# Mutational analysis of a nanobody designed against a BON domain protein

The target was a BON domain-containing protein from Rhodocyclales, possibly a single domain of the full protein. Its site consisted mainly of strands and neighboring loops, mixing basic side chains with hydrophobic patches.

Target sequence: MEQVSQNPMDLPAAEAAKLVKRLVPAVDKDGKPTGKDEEVAVKAAEVFANRVRGDVLTVVTIDGQKLTGRVPPAKAEK

Starting nanobody (VHH, 124 residues): QVQLVESGGGSVQAGGSLRLSCAASGSTLSNYINAWFRQAPGKGREGVAVIDGRTNYTDAVKGRFTISQDNAKNTLYLQMNSLKPEDTAMYYCAAAPEDDLGGYYYSDSDLFYWGQGTQVTVSS

Predicted complex (target, then binder):
Amino acid sequence: MEQVSQNPMDLPAAEAAKLVKRLVPAVDKDGKPTGKDEEVAVKAAEVFANRVRGDVLTVVTIDGQKLTGRVPPAKAEK
Amino acid sequence: QVQLVESGGGSVQAGGSLRLSCAASGSTLSNYINAWFRQAPGKGREGVAVIDGRTNYTDAVKGRFTISQDNAKNTLYLQMNSLKPEDTAMYYCAAAPEDDLGGYYYSDSDLFYWGQGTQVTVSS
């Protein structure tokens, strides 16, 4: 069995998921757009890959989205 | 910007193998997180495999598909073994550039560079 880096991500998936958010169009109780965006949490299971360069986190999700976040100073040194 | 062109799709019986290629030009694949996605009719797009030095796979394909990247040829590959009818889909090569962070979070597929896709059809 070949042992790939077995850590295919710069951060653990759960940690990366906490550092990014989705923006989705918000709707009112009748389903009509409000003109604002809603932040929706990202689940660890959605994180397909992530990369940290400097303090910038790039996340690729399983459904084909790219999300960008910022890494706190203690993690940015990595 | 990078341009991506897929090839190697086709029809095959269940249990067969195919190798997909994605030739990149205009920029170097090593600068991106590179991936294969697929979309079957009436379904959403789903990830298959991703590579950025390290690799990851969705559970549906682990042990059957292998993503690889030849930087000298600037080409991304997907080796597909033990194919099943449920693998039938249009397969897309994708490259994810790193953006400057402006305090903005966004989920939008047009933040990738995408190939035009290659069809894979697996019959029982």
């Amino acid at each position: 069995m070949e042992q790939v880096s077995q850590n295919p991500m710069d951060l653990p998936a759960a940690e990366a998921a906490k550092l990014v958010k989705r923006l989705v169009p918000a709707v009112d109780k009748d389903g009509k757009p409000t003109g604002k965006d809603e932040e929706v949490a990202v689940k660890a299971a959605e994180v397909f890959a992530n990369r940290v360069r400097g303090d910038v986190l790039t996340v690729v999700t399983i459904d084909g989205q790219k999300l960008t976040g910022r890494v706190p100073p203690a993690k940015a040194e990595k | 910007q990078v341009q991506l062109v897929e090839s190697g799709g086709g029809s095959v019986q269940a249990g067969g193998s195919l190798r997909l290629s994605c030739a990149a030009s205009g920029s170097t694949l090593s600068n991106y997180i590179n991936a294969w996605f697929r979309q079957a009719p009436g379904k959403g797009r789903e990830g298959v495999a991703v590579i950025d030095g390290r690799t990851n796979y969705t559970d549906a394909v682990k042990g059957r598909f292998t993503i690889s990247q030849d930087n000298a040829k600037n080409t991304l590959y997907l080796q597909m073994n033990s194919l099943k009818p449920e693998d039938t889909a249009m397969y897309y090569c994708a490259a994810a550039p790193e953006d400057d962070l402006g305090g903005y979070y966004y989920s939008d597929s047009d933040l990738f560079y995408w190939g035009q896709g290659t069809q894979v059809t697996v019959s029982s």

All structures and outcomes were computed from models of the complex, and none was measured. Numbering was sequential along each chain rather than by an antibody scheme. Every mutation was made in the binder, and each design was built from and compared with the current lead, initially the starting nanobody.

## 1. p.Asp110Ala

Asp110 in CDR3 had no stable contact with the target. Its replacement was predicted to be tolerated, and the current lead was kept. Alanine made no contact either, suggesting that the charge was dispensable.

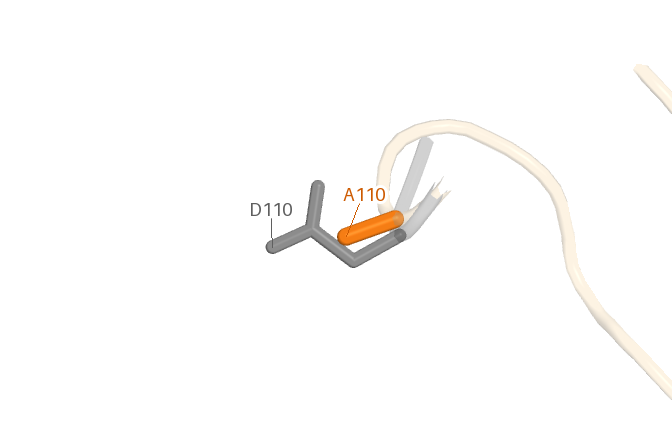
The binder mutation p.Asp110Ala, with the old side chain gray and the new one orange; target residues, blue in these close-ups, were too distant to draw. Here and below, any dashes link polar atoms that lie close in one sampled model; a bond that most other predictions lack is treated as absent in the text.

## 2. p.Asp52Asn and p.Glu98Arg

Asp52 in CDR2 formed a salt bridge with target Arg51, and Glu98 in CDR3 formed one with target Arg53. The pair of mutations was predicted to be severely damaging and was discarded. No reliable binding arrangement emerged. Arginine facing target Arg53 may have caused repulsion, but neither mutation was tested alone.

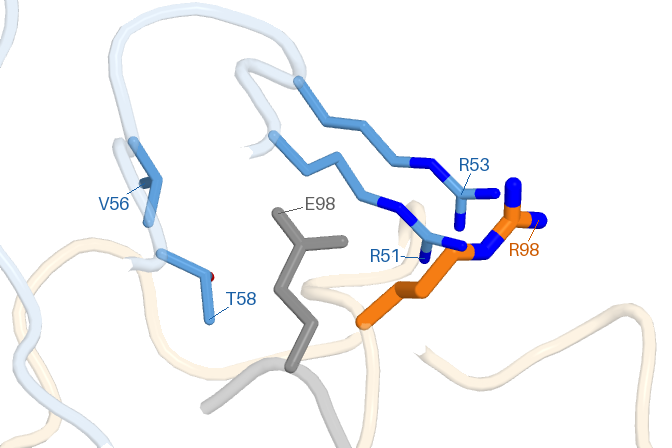
p.Glu98Arg, laid onto the earlier pose, with target Arg51, Arg53, Val56 and Thr58.

## 3. p.Thr55Ile

Thr55 in CDR2 only grazed target Pro8. The design ranked about level with the current lead, which stayed. Isoleucine was equally peripheral, so its hydrophobicity probably found little use.

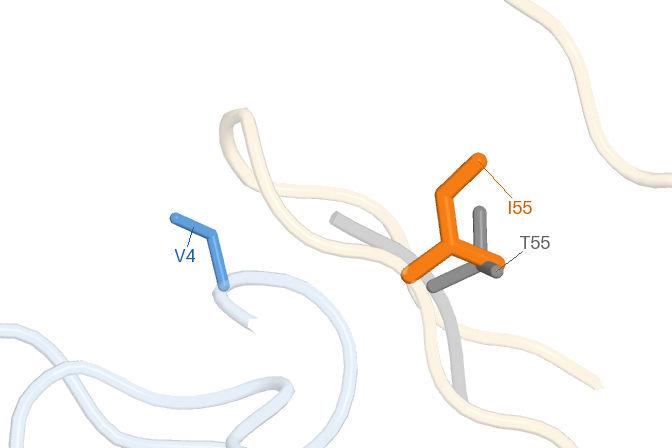
p.Thr55Ile with target Val4.

## 4. p.Val50Leu, p.Tyr105Ile and p.Phe112Tyr

Val50 in CDR2 lay against target Phe48 and Ala49. In CDR3, Tyr105 covered target Val20, Lys21 and Leu23, while Phe112 covered target Val60 and Gly64 through Lys66. A large predicted loss followed, and the mutations were dropped. The complex could not be modeled with confidence. Reshaping these packing surfaces together may have spoiled the fit, though no single cause was identifiable.

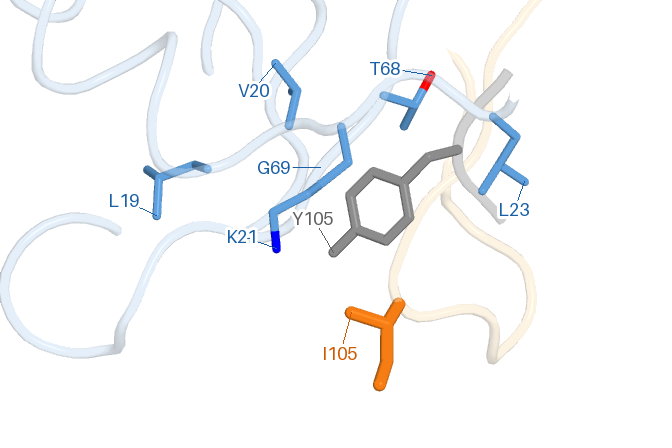
p.Tyr105Ile, laid onto the earlier pose, with target Leu19, Val20, Lys21, Leu23, Thr68 and Gly69.

## 5. p.Asp52Trp

This mutation replaced the CDR2 aspartate that paired with target Arg51. It was predicted to diminish binding and was not retained. Tryptophan spread over target Ala49, Asn50, Arg51, Thr58 and Val60, but the salt bridge disappeared, and binder Asn31 and Ile33 lost contact with target Arg51. The bulky ring probably crowded its neighbors.

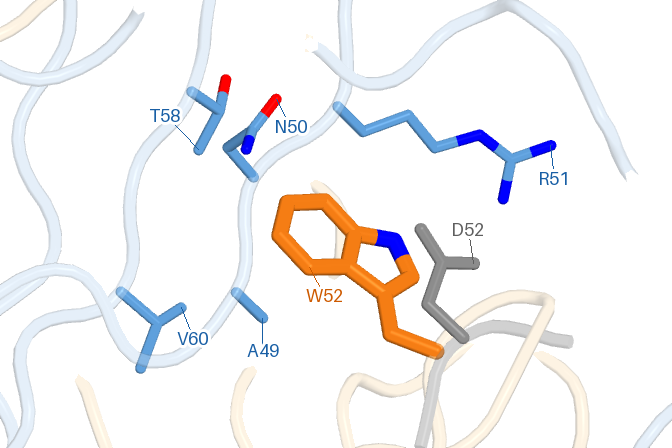
p.Asp52Trp with target Ala49, Asn50, Arg51, Thr58 and Val60.

## 6. p.Leu101Asn and p.Phe112Thr

Within CDR3, Leu101 had no persistent target contact, whereas Phe112 rested on target Val60 and Gly64 through Lys66. The combination was predicted to be tolerated, leaving the current lead unchanged. Asn101 remained free and Thr112 only brushed target Lys66. A new backbone hydrogen bond between binder Ser109 and that lysine may have offset the lost aromatic packing.

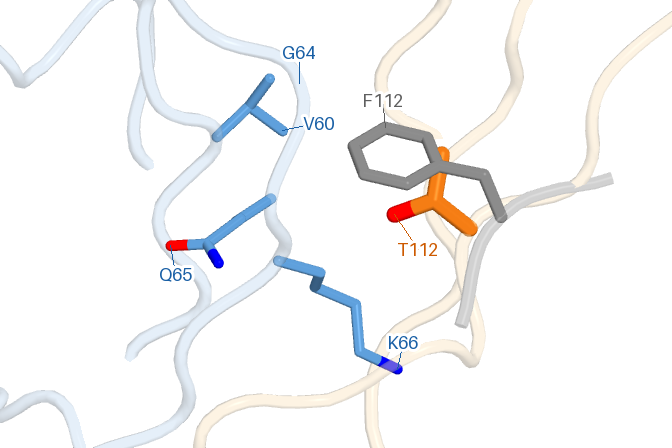
p.Phe112Thr with target Val60, Gly64, Gln65 and Lys66.

## 7. p.Asp52Ala

The salt bridge from CDR2 Asp52 to target Arg51 was removed again. This mutation was predicted to be advantageous, and the design became the current lead. Alanine made only light contact with target Ala49 through Arg51. Elsewhere, binder Ile33 and Glu98 reached target Thr58, and binder Asp100 paired with target Arg70, although some CDR1 and CDR2 contacts lapsed. A small side chain apparently allowed a resettling worth more than the salt bridge.

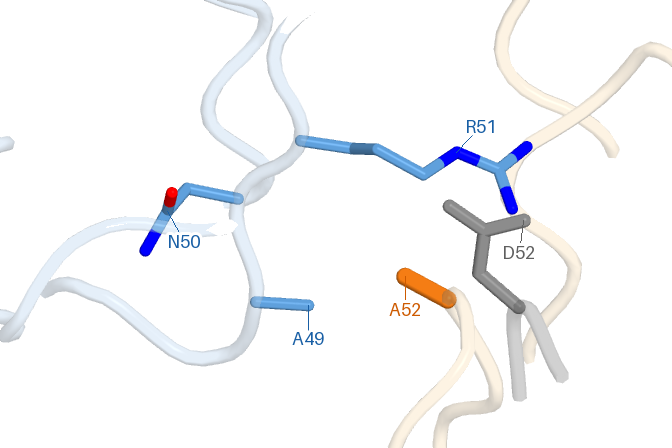
p.Asp52Ala with target Ala49, Asn50 and Arg51.

## 8. p.Gly53Ser

Gly53 in CDR2 made marginal contact with target Arg51. Binding was predicted to be essentially unchanged, and the mutation was not adopted. Serine settled against target Asp10, apparently too modest an addition to matter.

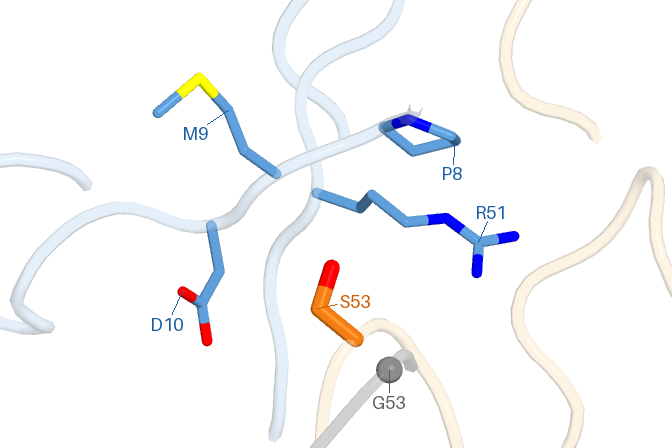
p.Gly53Ser with target Pro8, Met9, Asp10 and Arg51.

## 9. p.Gly53Ser and p.Pro97Gly

Gly53 again started at the fringe of target Arg51, while Pro97 in CDR3 hydrogen-bonded through its backbone to target Lys66. Together the mutations were predicted to boost binding, and both entered the current lead. Ser53 now lay along target Pro8 through Asp10 and hydrogen-bonded to the backbone of target Met9. Gly97 kept the backbone bond, and framework residues Phe37 and Trp114 gained contact with target Val60 and Gly64, respectively. Since serine alone had been neutral, removing the rigid proline probably helped, either independently or by letting the serine seat better.

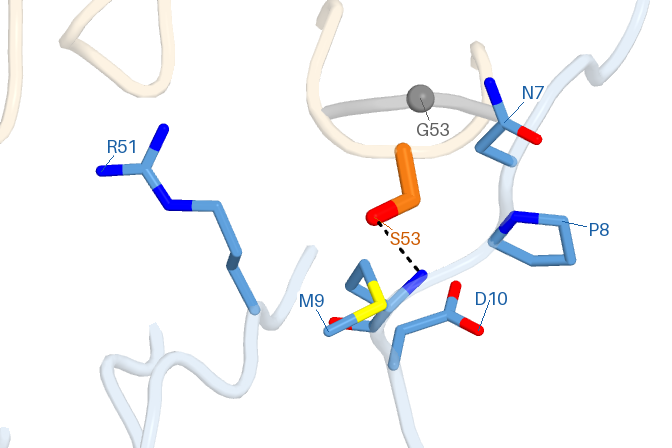
p.Gly53Ser with target Asn7, Pro8, Met9, Asp10 and Arg51.

## 10. p.Tyr57Leu and p.Gly97Asp

Tyr57 in CDR2 skimmed target Phe48, and Gly97 in CDR3 supplied the backbone bond to target Lys66. The design ranked neither better nor worse and was set aside. Both contacts persisted with the new residues. Position 97 therefore seemed to act through its backbone, without specifically requiring glycine.

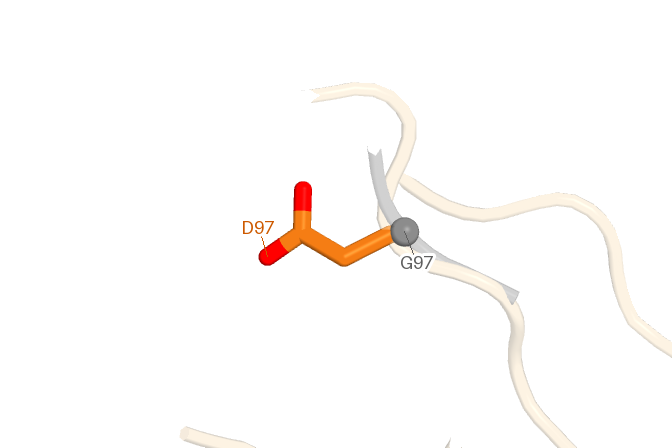
p.Gly97Asp, with no target residue close enough to draw.

## 11. p.Ala96Leu

Ala96 in CDR3 sat against target Lys66. Leucine was predicted to be highly damaging and was rejected. It still touched the lysine, but binder Ile33, Phe37 and Asn56 lost their packing on target Thr58, Val60 and Phe48, respectively. The larger side chain may have acted as a wedge in a tight space.

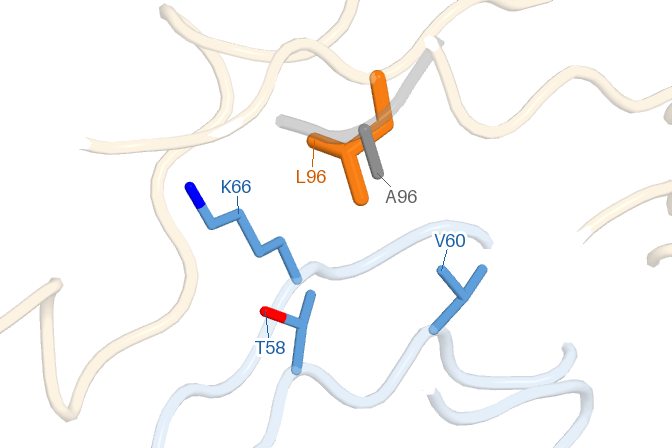
p.Ala96Leu with target Thr58, Val60 and Lys66.

## 12. p.Tyr32Arg, p.Glu98Gly and p.Gly103Val

Tyr32 in CDR1 lightly touched target Arg51. In CDR3, Glu98 formed a salt bridge with target Arg53, and Gly103 grazed target Arg70. This design ranked worse, so the current lead stood. The binder shifted on the target, with Arg32 still marginal, Gly98 only brushing target Lys66 and Val103 making no lasting contact. Losing the salt bridge and adding positive charge near a basic surface were plausible causes that could not be separated.

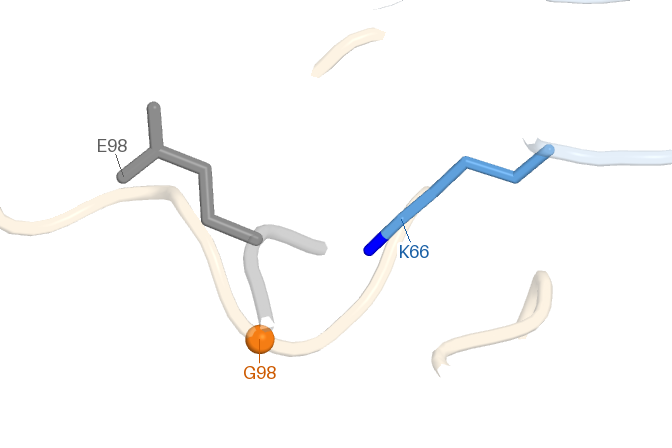
p.Glu98Gly with target Lys66, with the old binder laid onto the new pose.

## 13. p.Tyr32Asp

Here the CDR1 tyrosine at the edge of target Arg51 was changed alone. The result was a predicted loss, and tyrosine was kept. Aspartate formed no salt bridge with the arginine, while binder Phe37 and Asn56 lost their packing on target Val60 and Phe48. Local contacts did not explain this, though the aromatic ring may have supported the binder's loops.

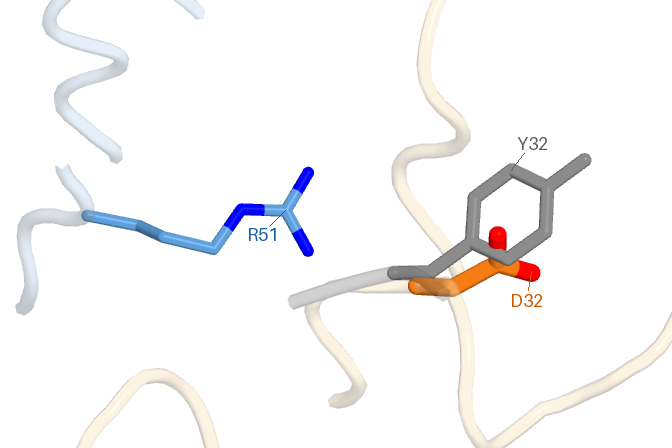
p.Tyr32Asp with target Arg51.

## 14. p.Ser107Thr and p.Phe112His

In CDR3, Ser107 loosely bordered target Lys21 through Leu23, Lys66 and Leu67, and Phe112 lay on target Gly64 through Lys66. The mutations were predicted to be tolerated but were not carried forward. Thr107 hydrogen-bonded to target Thr68 through backbone and side chain, and binder Leu101 gained packing nearby, whereas His112 lost steady contact. These changes may have canceled out.

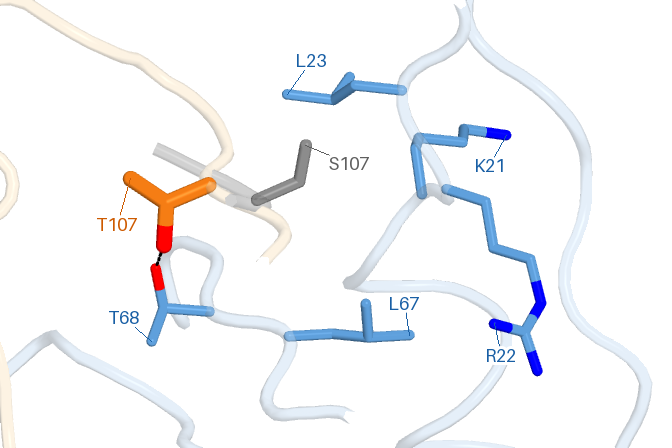
p.Ser107Thr with target Lys21, Arg22, Leu23, Leu67 and Thr68.

## 15. p.Tyr32Phe, p.Ser109Thr and p.Phe112Asp

Tyr32 in CDR1 bordered target Arg51. In CDR3, Ser109 hydrogen-bonded to target Lys66, and Phe112 covered target Gly64 through Lys66. A predicted gain made this design the current lead. Phe32 stayed peripheral, Thr109 formed backbone hydrogen bonds with target Gln65 and Lys66, and Asp112 made a salt bridge with that lysine. Binder Leu101 also settled onto target Thr68 through Arg70. Charge pairing and closer backbone alignment probably helped, but no mutation could be credited individually.

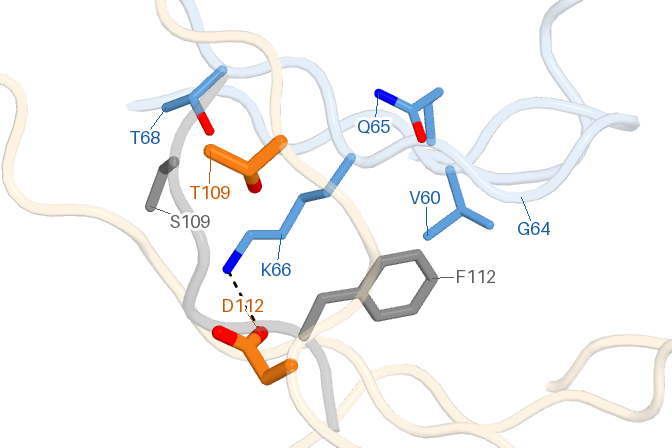
p.Phe112Asp and p.Ser109Thr with target Val60, Gly64, Gln65, Lys66 and Thr68.

## 16. p.Asp108Phe

Asp108 in CDR3 nestled against target Arg22, Leu23 and Leu67, hydrogen-bonding to target Gln65 and the backbone of target Leu23. The mutation was predicted to diminish binding and was discarded. Phenylalanine preserved the packing but lost the hydrogen bonds, and binder Thr109 lost its bond to target Gln65. This position apparently needed a hydrogen-bond acceptor more than hydrophobic bulk.

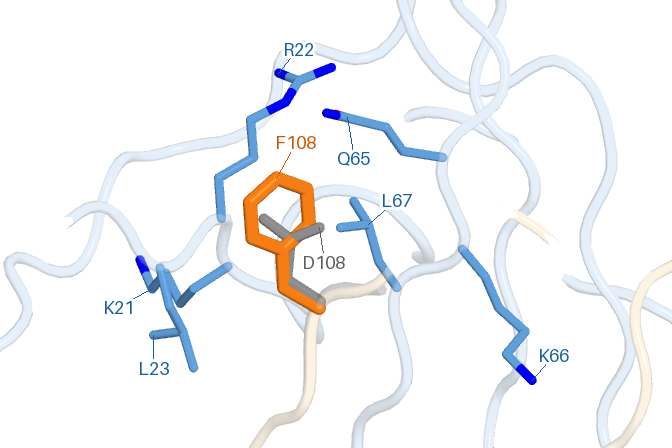
p.Asp108Phe with target Lys21, Arg22, Leu23, Gln65, Lys66 and Leu67.

## 17. p.Ala52His, p.Leu101Phe and p.Ser107Arg

Ala52 in CDR2 lightly touched target Ala49 and Asn50. In CDR3, Leu101 covered target Thr68 through Arg70, and Ser107 hydrogen-bonded to target Thr68. The design ranked worse and was not adopted. His52 bonded to the backbone of target Asn50, Phe101 additionally reached target Val56, and Arg107 kept the backbone bond to target Thr68 but lost the side-chain one. Binder Ser53 and Asn56 lost packing on target Asp10 and Phe48. Crowding at position 52 would fit the tryptophan result, although it was not isolated here.

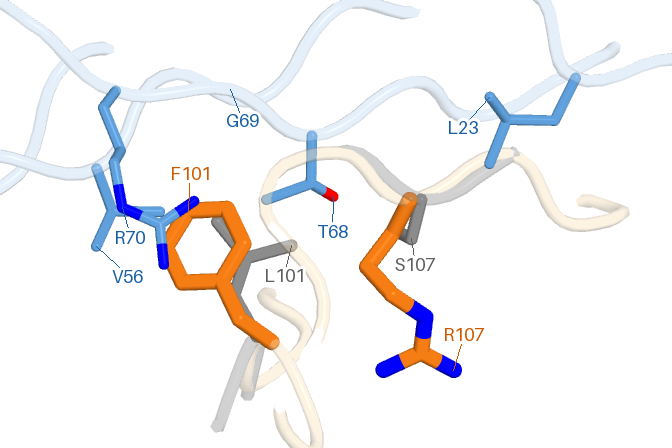
p.Leu101Phe and p.Ser107Arg with target Leu23, Val56, Thr68, Gly69 and Arg70.

## Final design and target preferences

Design 15 was the best overall, ranking far better than the start with a confidently modeled interface. It carried p.Tyr32Phe, p.Asp52Ala, p.Gly53Ser, p.Pro97Gly, p.Ser109Thr and p.Phe112Asp.

Final sequence: QVQLVESGGGSVQAGGSLRLSCAASGSTLSNFINAWFRQAPGKGREGVAVIASRTNYTDAVKGRFTISQDNAKNTLYLQMNSLKPEDTAMYYCAAAGEDDLGGYYYSDTDLDYWGQGTQVTVSS

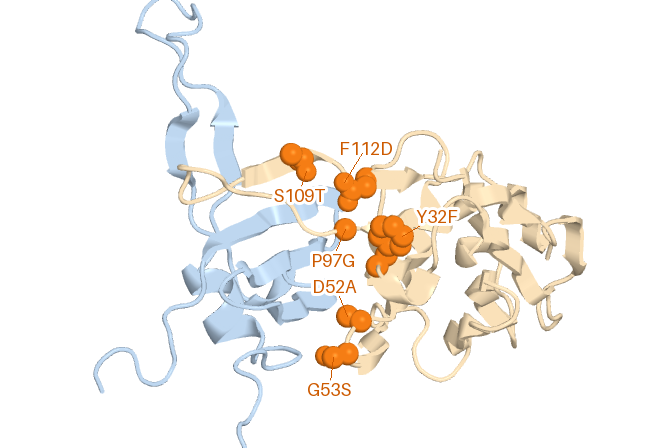
The final complex, with the target pale blue, the binder pale orange and side chains differing from the start as orange spheres.

The predictions favored a CDR3 running along target Gln65 through Arg70, held by backbone hydrogen bonds from binder positions 97, 102, 104, 107 and 109. Acidic side chains suited this region, with binder Asp99 and Asp112 pairing with target Lys66, binder Glu98 facing target Arg53, and binder Asp108 supplying hydrogen bonds. Binder Ile33, Val50, Leu101, Tyr106 and Leu111 provided hydrophobic packing, while binder Ser53 and Arg54 met the target loop around Asp10.

The models also favored alanine at binder positions 52 and 96, an aromatic residue at 32, and glycine over proline at 97 alongside Ser53. They argued against bulk at 52 or 96, aspartate at 32 and phenylalanine at 108. Added arginines and the removal of Glu98 also warranted caution, although their predicted losses arose only in combinations.